The target is an Rrf2 family transcriptional regulator from Spirochaetota.

Target sequence: MKMKLSTRTRYGLRMLIALAKKFNQGPYQISEISRLEEISEKYLGQISIILRNNGIIESTRGSQGGFYLTKDPALLNLKDIVEILEGDISLVSCSDINGECNRTSQCVTKDIWEEVNNAIKSTLSKYTLQDIVDLSNTKDGEMFYI

Starting antibody design, VH and VL: VH: DVQLQESGPSLVKPSQTLSLTCSVTGDSITGGLWSWIRKFPGNRLEYMGYVSYLGYTYYNPSLKSRISITRDTSKNQYYLDLNSVTTEDTATYYCANLINNYWGQGTLVTVSA VL: DIVLTQSPATLSVTPGNSVSLSCRASQSIREMLHWYQQKSHESPRLLIKYADELASGIPSRFRGRGRGTRFRLSINSVETEDFGMYFCQQYQERNYTFGGGTKLEIK

The predicted pose of the binder on its target:
């Protein structure tokens, strides 16, 4: 069991934040996202396939082409984004193919891990993509003076 | 079960501030768009704005100079303040969460001398 | 702001007949449109999500269709409980505007 977010999830979130900052301002070119976020175009391309297949972004072709969000970032919940990029957020999978738990020690603690999983999902559900953009803009506006 | 309930005065005088509270029970005011919407006489609906869990806001541009939406997560409440009201602000005011589609029952506020 | 124009303003129908309500957007909103029903002294009730997706607990006599700028709500075999106001709302972008409504009344 891994207790950290994958590189795909971290970079996927950075891509989505960049797109959200330009929501409804036209497509955002992959080369510009790559330059600003310091993520390779190849890797952004891989991430974009996942996001497009789940209906979060779309692409356009041509010299004015790029990516754009299909929904207002205020309507995109962080829990849903993380589940798309990371997969099921689960510390323990007690069910097997036939629906029975074949690992007795894991079944004994199943309720505890379900409670932890629900807490993780509940915490992620507090935020939307727009909340993250707003938080980012607040921190960018802070000045550090001597 | 999530329930939203509006509270506040039913009569406000012109030029005063209209202040309403939305109390949320059955869930915390986390995630989603905690919104105010009003319905005028004649059945026209207007989206007024939202506050987020972190306190970030969006306001309808037509109200931007007069509206403030705030929240208190410890009380599980969020608030509408609408300044400098006129008789044209007479409406039924709803609190709502648009992501999960929860609506309060609405409260009629009349603005008159 | 995206303007939603609903027509007709009032629609009179005999129970058992079918009706269709129109909502037109001032610019493309793709499928980002919801339909609501509001009866007297009640809060709005979600009927259709994303132009054509029936909301939970809503009877199948309600049907939404459309995309882009033109949307319709159909009610097959109107029942007495269906009379009231119907609103569309767009979710394409903030400000999440509503249409002016259609009153469905008994003929």
């Amino acid at each position: 069991m891994k207790m950290k977010l994958s590189t795909r999830t971290r970079y996927g979130l950075r891509m989505l934040i960049a797109l959200a900052k330009k929501f409804n301002q036209g497509p955002y070119q992959i080369s510009e996202i790559s330059r600003l976020e310091e993520i390779s175009e190849k890797y952004l391309g891989q991430i974009s396939i996942i996001l497009r297949n789940n209906g979060i972004i779309e692409s356009t072709r041509g010299s004015q082409g790029g990516f754009y969000l299909t929904k207002d970032p205020a309507l995109l919940n962080l829990k849903d984004i993380v589940e798309i990029l990371e997969g099921d957020i689960s510390l323990v999978s007690c069910s097997d193919i036939n629906g029975e738990c074949n690992r007795t020690s894991q079944c004994v603690t199943k309720d505890i891990w379900e409670e932890v999983n629900n807490a993780i999902k509940s915490t992620l559900s507090k935020y939307t993509l727009q909340d993250i953009v707003d938080l980012s803009n607040t921190k960018d506006g802070e000045m550090f003076y001597i | 079960d999530v329930q939203l309930q509006e509270s506040g005065p039913s009569l406000v005088k012109p030029s005063q501030t209209l202040s309403l509270t939305c109390s949320v029970t059955g869930d915390s005011i986390t995630g989603g768009l905690w919104s105010w919407i009003r319905k005028f006489p004649g059945n026209r609906l207007e989206y007024m704005g939202y506050v987020s869990y972190l306190g970030y806001t969006y306001y309808n541009p037509s109200l931007k100079s007069r509206i403030s939406i705030t929240r208190d997560t410890s009380k599980n409440q969020y608030y509408l303040d609408l300044n400098s009201v006129t008789t044209e602000d007479t409406a039924t005011y709803y609190c709502a969460n648009l992501i999960n589609n929860y609506w309060g029952q609405g409260t009629l506020v009349t603005v008159s001398a | 702001d995206i303007v939603l124009t609903q027509s007709p303003a009032t629609l009179s129908v005999t129970p058992g007949n079918s009706v269709s309500l129109s909502c037109r957007a001032s610019q493309s909103i793709r499928e980002m449109l919801h339909w609501y029903q509001q009866k007297s002294h009640e809060s709005p009730r979600l009927l259709i999500k994303y132009a054509d997706e029936l909301a939970s607990g809503i009877p199948s006599r309600f049907r939404g269709r459309g995309r882009g700028t033109r949307f319709r709500l159909s009610i097959n075999s109107v029942e007495t409980e269906d009379f009231g106001m119907y609103f569309c709302q767009q979710y394409q972008e903030r400000n999440y505007t509503f249409g002016g409504g259609t009153k469905l009344e008994i003929k």

Every structure here is a computer model, and the verdicts on binding are likewise computed from those models, not measured in a laboratory.

### Candidate 1: VH Y53F and L54Y

Numbering residues sequentially along each chain, the first candidate carried two neighbouring CDR-H2 mutations, VH Y53F and L54Y. It scored far below the starting design, which stayed the running best. In that design, VH Y53 hydrogen-bonded to target K126 and packed against K126 and Y127, while VH L54 packed against Y127. The candidate's model gave no reliable placement, so its new contacts are unknown. F53 lacks the tyrosine hydroxyl, and losing that polar group may have hurt, but the two mutations cannot be separated.

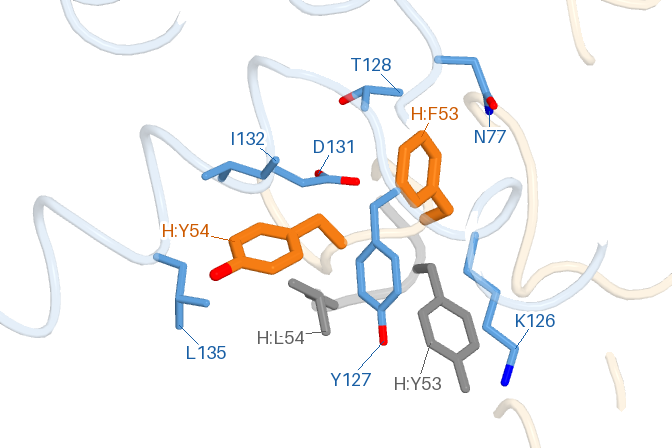
VH Y53F and L54Y near target K126, Y127 and D131, with the old side chains in gray, the new ones in orange and the target's residues in blue. Here and below, any dashes link polar atoms that lie close in one sampled model; the text follows the consensus of the predictions, so the two can differ.

### Candidate 2: VH L54M and Y56T

This candidate combined two CDR-H2 mutations, VH L54M and Y56T. It too came out far behind in the prediction, and the running best was unchanged. VH L54 had packed on target Y127; VH Y56 had packed on D134 and L135 and hydrogen-bonded to T138. Again the model offered no trustworthy pose. Threonine is much smaller than tyrosine and has no ring, so lost packing at position 56 is a plausible cause, though L54M may have contributed.

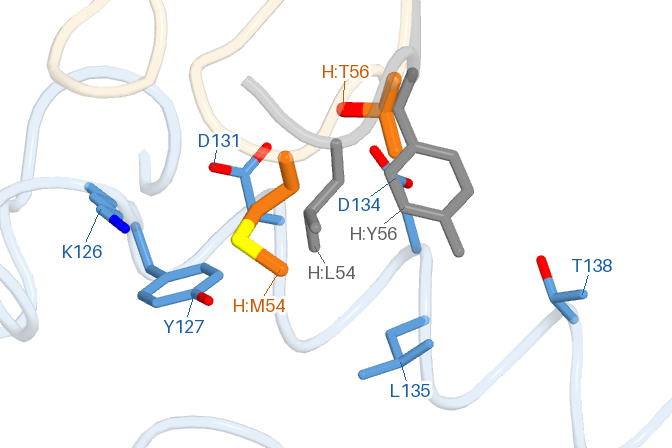
VH L54M and Y56T, drawn with target Y127, D134, L135 and T138.

### Candidate 3: VL N95P

VL N95P, a single mutation in CDR-L3, came out ahead in the prediction and became the new running best. Neither the old asparagine nor the new proline held a steady contact with the target, so contacts do not explain the gain. Proline restricts the backbone, and a steadier loop is one possible reason.

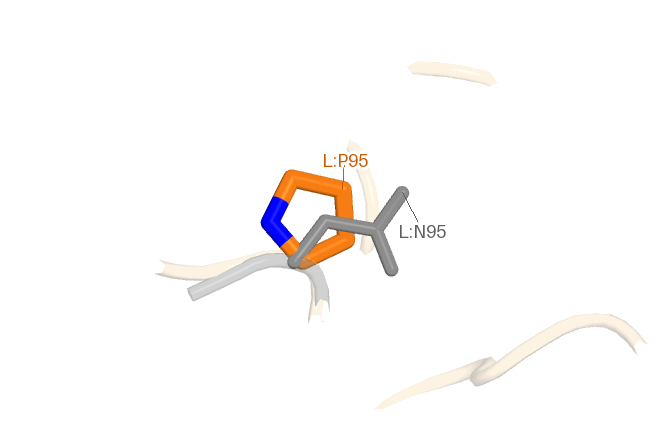
VL N95P, with no target residue close enough to be drawn.

### Candidate 4: VH Y53E

VH Y53E returned to CDR-H2, now on the background carrying VL P95. It scored below the running best, which was kept. Tyrosine had packed on target K126 and Y127; glutamate kept only the contact with K126, and neighbouring VH L54 gained packing on D131. No salt bridge between E53 and K126 appeared in the model. A negative charge may simply suit this spot poorly, with the acidic D131 nearby.

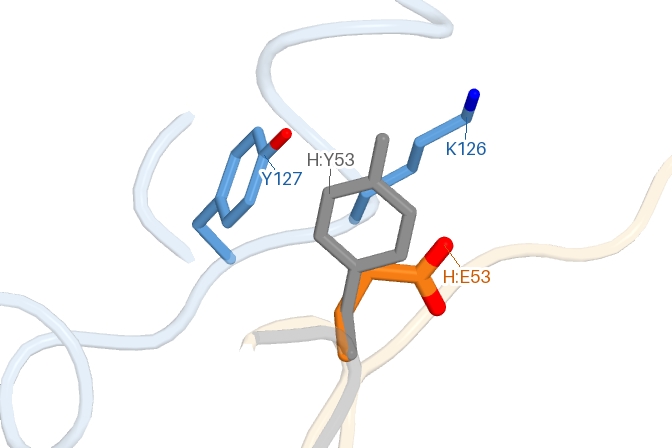
VH Y53E beside target K126 and Y127.

### Candidate 5: VH L33R and Y50P

Here VH L33R in CDR-H1 was paired with VH Y50P in CDR-H2. The pair scored far below the running best and was not carried forward. Both original side chains had packed on A74, in a target helix. No dependable pose was modelled for the replacements. Arginine brings a charge to a nonpolar surface and proline gives up an aromatic ring; either could have done the damage, and this candidate cannot say which.

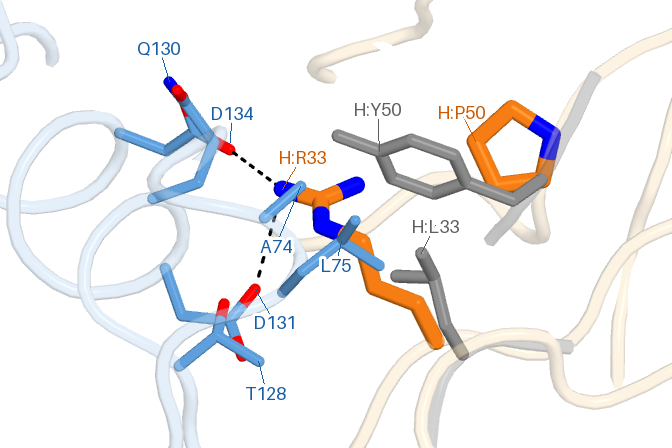
VH L33R and Y50P, shown with target A74, L75 and neighbouring residues.

### Candidate 6: VH I29D and VL M32N

One mutation fell in each chain: VH I29D in CDR-H1 and VL M32N in CDR-L1. Together they came out ahead in the prediction, and both were carried into the new running best. VH I29 had no steady contact, whereas D29 hydrogen-bonded to target S122 through its side chain and to S125 through its backbone. VL M32 had packed on K71; N32 instead hydrogen-bonded to the backbone of T70. A hydrogen bond from VL E93 to N24 disappeared. Polar side chains may suit these polar surroundings better, but the credit is shared.

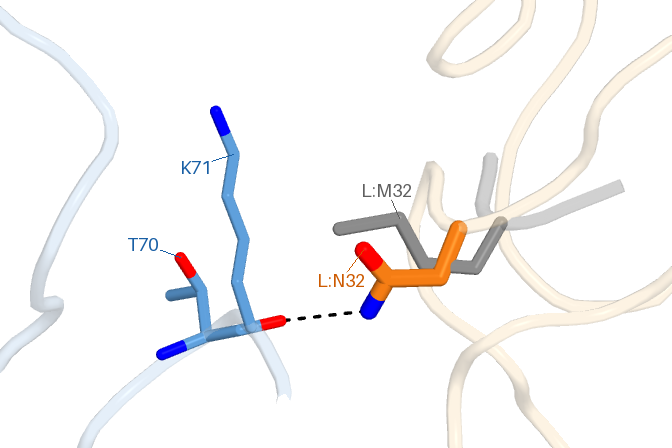
VL M32N near target T70 and K71.

### Candidate 7: VH D29T

VH D29T tested the newly introduced aspartate and finished level with the running best, which was retained. Threonine gave up the side-chain hydrogen bond to target S122 but packed against that serine, and the backbone hydrogen bond to S125 remained. Both residues are polar, which may be why the exchange made little difference.

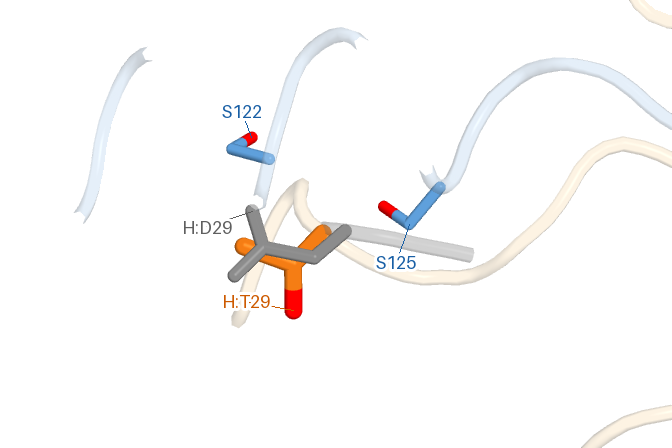
VH D29T facing target S122 and S125.

### Candidate 8: VH Y53Q

With VH Y53Q, the prediction was about even, so the running best stood. Glutamine still packed on target K126 and Y127, as tyrosine had, and VH G32 gained a backbone-to-backbone hydrogen bond with K126. Unlike the glutamate tried earlier, glutamine is uncharged, which fits the idea that negative charge, not the loss of the ring, was the problem there.

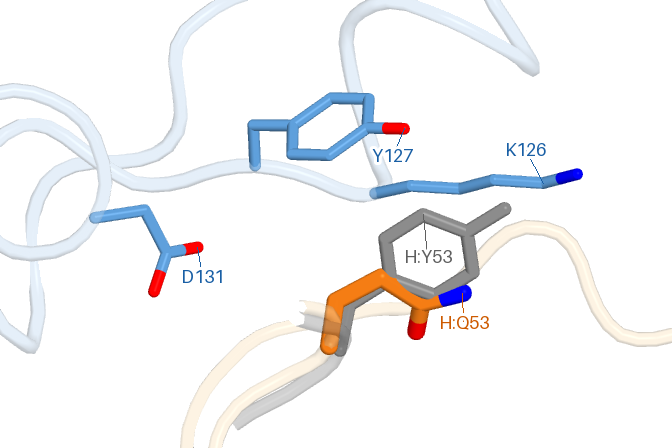
VH Y53Q alongside target K126, Y127 and D131.

### Candidate 9: VH Y53M

VH Y53M scored roughly the same as the running best and was not adopted. Methionine packed on target K126 but lost the contact with Y127. E53 had shown the same pattern of packing and scored lower, so losing Y127 alone does not seem decisive. Methionine's lack of charge may account for the difference.

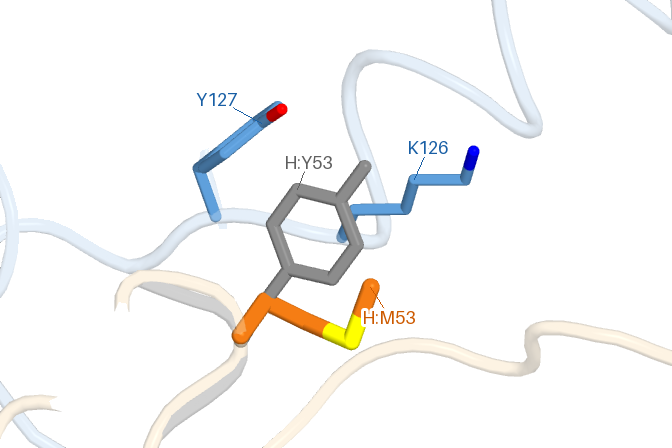
VH Y53M beside target K126 and Y127.

### Candidate 10: VH Y56F and VL Y91V

This candidate joined VH Y56F in CDR-H2 to VL Y91V in CDR-L3. It scored above the running best and replaced it, both mutations included. F56 kept the packing on target D134 and L135 while losing the hydrogen bond to T138. V91 still packed on L75, as tyrosine had. VH G32 also gained a backbone-to-backbone hydrogen bond with K126. Evidently the T138 bond was not essential in the prediction, perhaps because the ring at position 56 matters more, but neither mutation can claim the gain alone.

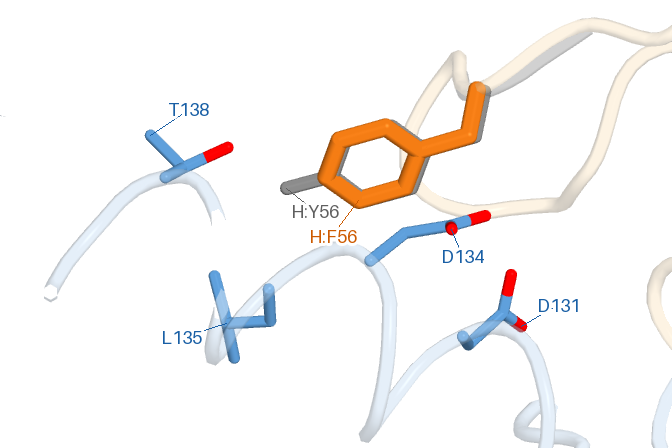
VH Y56F with target D131, D134, L135 and T138.

### Candidate 11: VL A55E

VL A55E, in CDR-L2, was predicted to be no better or worse than the running best, which remained in place. Neither alanine nor glutamate made a steady contact with the target. A side chain exposed away from the interface would be expected to have little effect, even when it gains a charge.

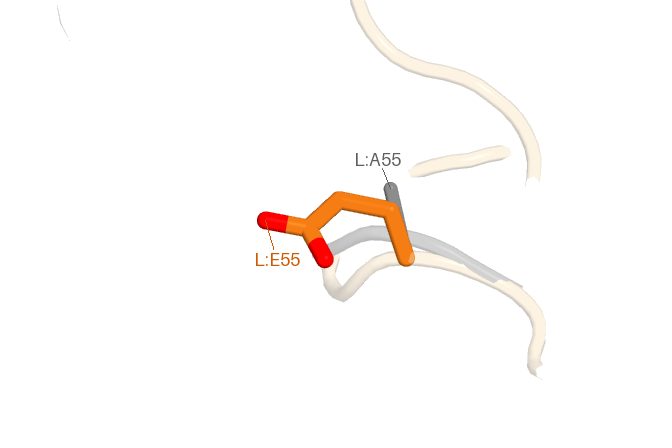
VL A55E, with no target residue near enough to be drawn.

### Candidate 12: VH T30I and VL E93R

VH T30I in CDR-H1 and VL E93R in CDR-L3 were tried together, and the result was a tie, leaving the running best unchanged. T30 had only grazed target S125 and K126, and I30 made no steady contact. E93 had lightly touched N24 and D72; R93 packed on N24. Nearby, VH D29 formed a salt bridge with K126 but lost its packing on S122. These small exchanges may have offset one another.

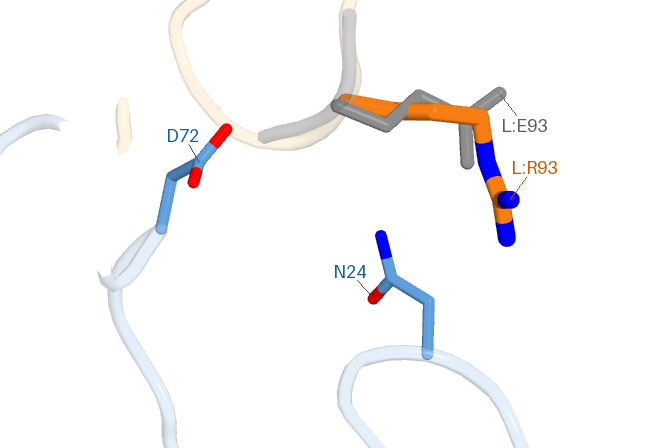
VL E93R near target N24 and D72.

### Candidate 13: VH I99E and VL V91G

VH I99E in CDR-H3 was combined with VL V91G in CDR-L3. The candidate came out far behind in the prediction and was dropped. I99 and V91 had both packed on target L75. E99 hydrogen-bonded to N77 instead, and G91 made only slight contact with D72 and L75. VH L33 gained packing on T128, and VH Y53 a hydrogen bond to K126, yet the score still fell. A charged side chain in place of a greasy one near L75 is a likely culprit, although V91G may share the blame.

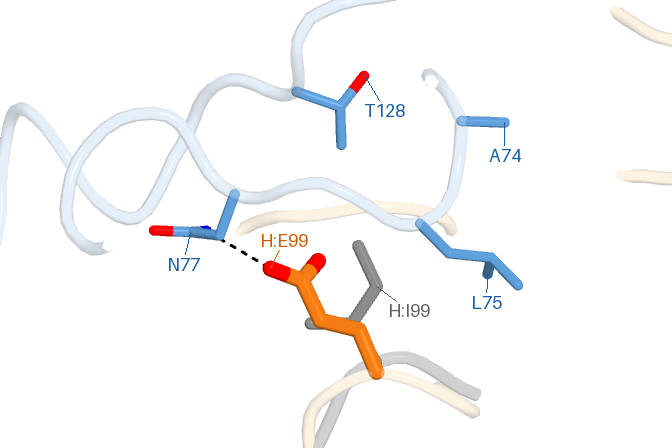
VH I99E among target A74, L75, N77 and T128.

### Candidate 14: VH G32S and VL Q92M

VH G32S in CDR-H1 and VL Q92M in CDR-L3 left the prediction about where it was, and the running best was kept. S32 exchanged the backbone-to-backbone hydrogen bond with target K126 for a side-chain one to the backbone of S125, and packed on K126 and Y127. M92 lost both of Q92's hydrogen bonds to N24, one from its backbone and one from its side chain. VL R94 also lost its salt bridge with D72 and its hydrogen bond to Q130. The new serine contacts may have compensated for these losses.

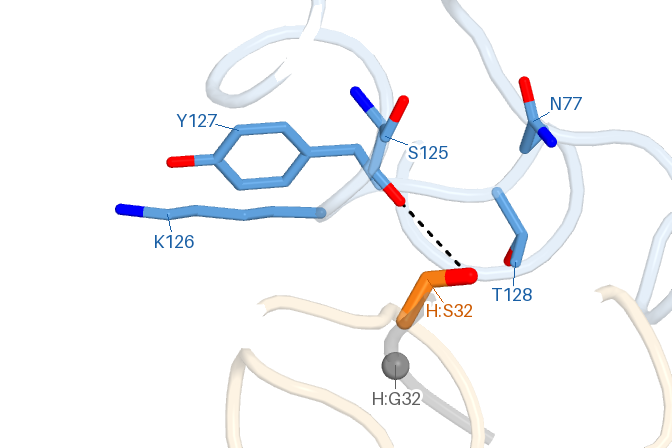
VH G32S with target S125, K126, Y127 and T128.

### Candidate 15: VL R94N

The single CDR-L3 mutation VL R94N also scored level with the running best, which held its place. Arginine had formed a salt bridge with target D72 and a hydrogen bond to Q130; the shorter, uncharged asparagine only brushed D72. VL E93 regained a hydrogen bond to N24, which may have softened the loss.

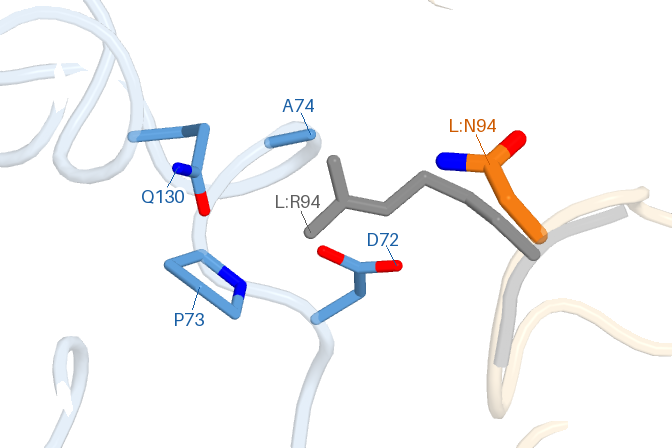
VL R94N near target D72, P73, A74 and Q130.

### Candidate 16: VH L33G and I99G

VH L33G and I99G stripped two nonpolar side chains at once, yet the candidate was predicted to match the running best, which did not change. L33 had packed on target A74 and I99 on L75. G33 touched T128 lightly, G99 barely reached L75, and VH Y53 gained a hydrogen bond to K126. Since glycine was tolerated at position 99, the earlier failure with glutamate there may owe more to its charge than to lost packing.

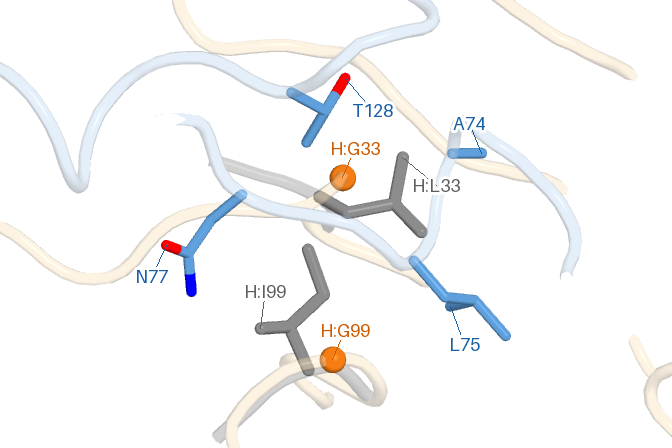
VH L33G and I99G around target A74, L75, N77 and T128.

### Candidate 17: VH D29W and L33F

Two aromatic residues entered CDR-H1 through VH D29W and L33F. The prediction showed no real change, and the running best stood. W29 lost the hydrogen bond to target S122 but packed on S122 and K126. F33 kept the packing on A74 and extended it to L75. New packing may have made up for the lost polar contact.

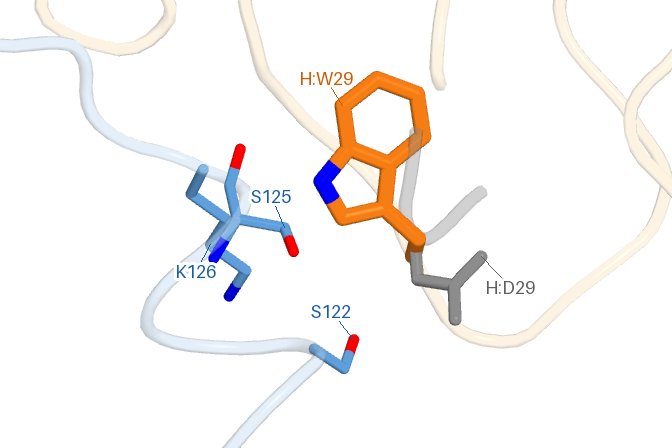
VH D29W with target S122, S125 and K126.

### Final design

The overall best was the design reached with candidate 10, carrying VH I29D and Y56F and VL M32N, Y91V and N95P. It was predicted to be far better than the starting design, with a confidently modelled interface.

Final design, VH and VL: VH: DVQLQESGPSLVKPSQTLSLTCSVTGDSDTGGLWSWIRKFPGNRLEYMGYVSYLGFTYYNPSLKSRISITRDTSKNQYYLDLNSVTTEDTATYYCANLINNYWGQGTLVTVSA VL: DIVLTQSPATLSVTPGNSVSLSCRASQSIRENLHWYQQKSHESPRLLIKYADELASGIPSRFRGRGRGTRFRLSINSVETEDFGMYFCQQVQERPYTFGGGTKLEIK

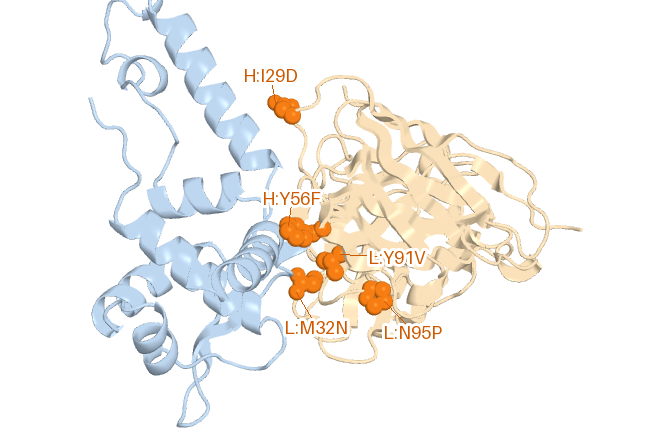
The whole final complex, with the target in pale blue, the binder in pale orange and the side chains that differ from the start as orange spheres.

### What this target wants from a binder

The predictions favor a CDR-H2 that lies along target K126, Y127, D131, D134 and L135. An aromatic ring at VH 56 looks valuable: phenylalanine served well without the hydroxyl, whereas threonine appeared in a failed pair. VH 53 accepts uncharged tyrosine, glutamine or methionine, but glutamate is best avoided. Leucine at VH 54 and tyrosine at VH 50 are the cautious choices, since their replacements were tested only in pairs that fared badly.

Around A74 and L75, nonpolar side chains at VH 33, VH 99 and VL 91 fit the surface. Glycine at VH 33 and 99 together was tolerated, so the greater risk seems to be adding charge, as with arginine at 33 or glutamate at 99, though both came with a second mutation.

At the polar edges, VH 29 can hold aspartate or threonine near S122 and S125, and VL N32 can reach the backbone of T70. VL R94 pairs sensibly with D72 but was not indispensable. Finally, proline at VL 95 was favored without touching the target, a reminder that a useful mutation need not make a contact.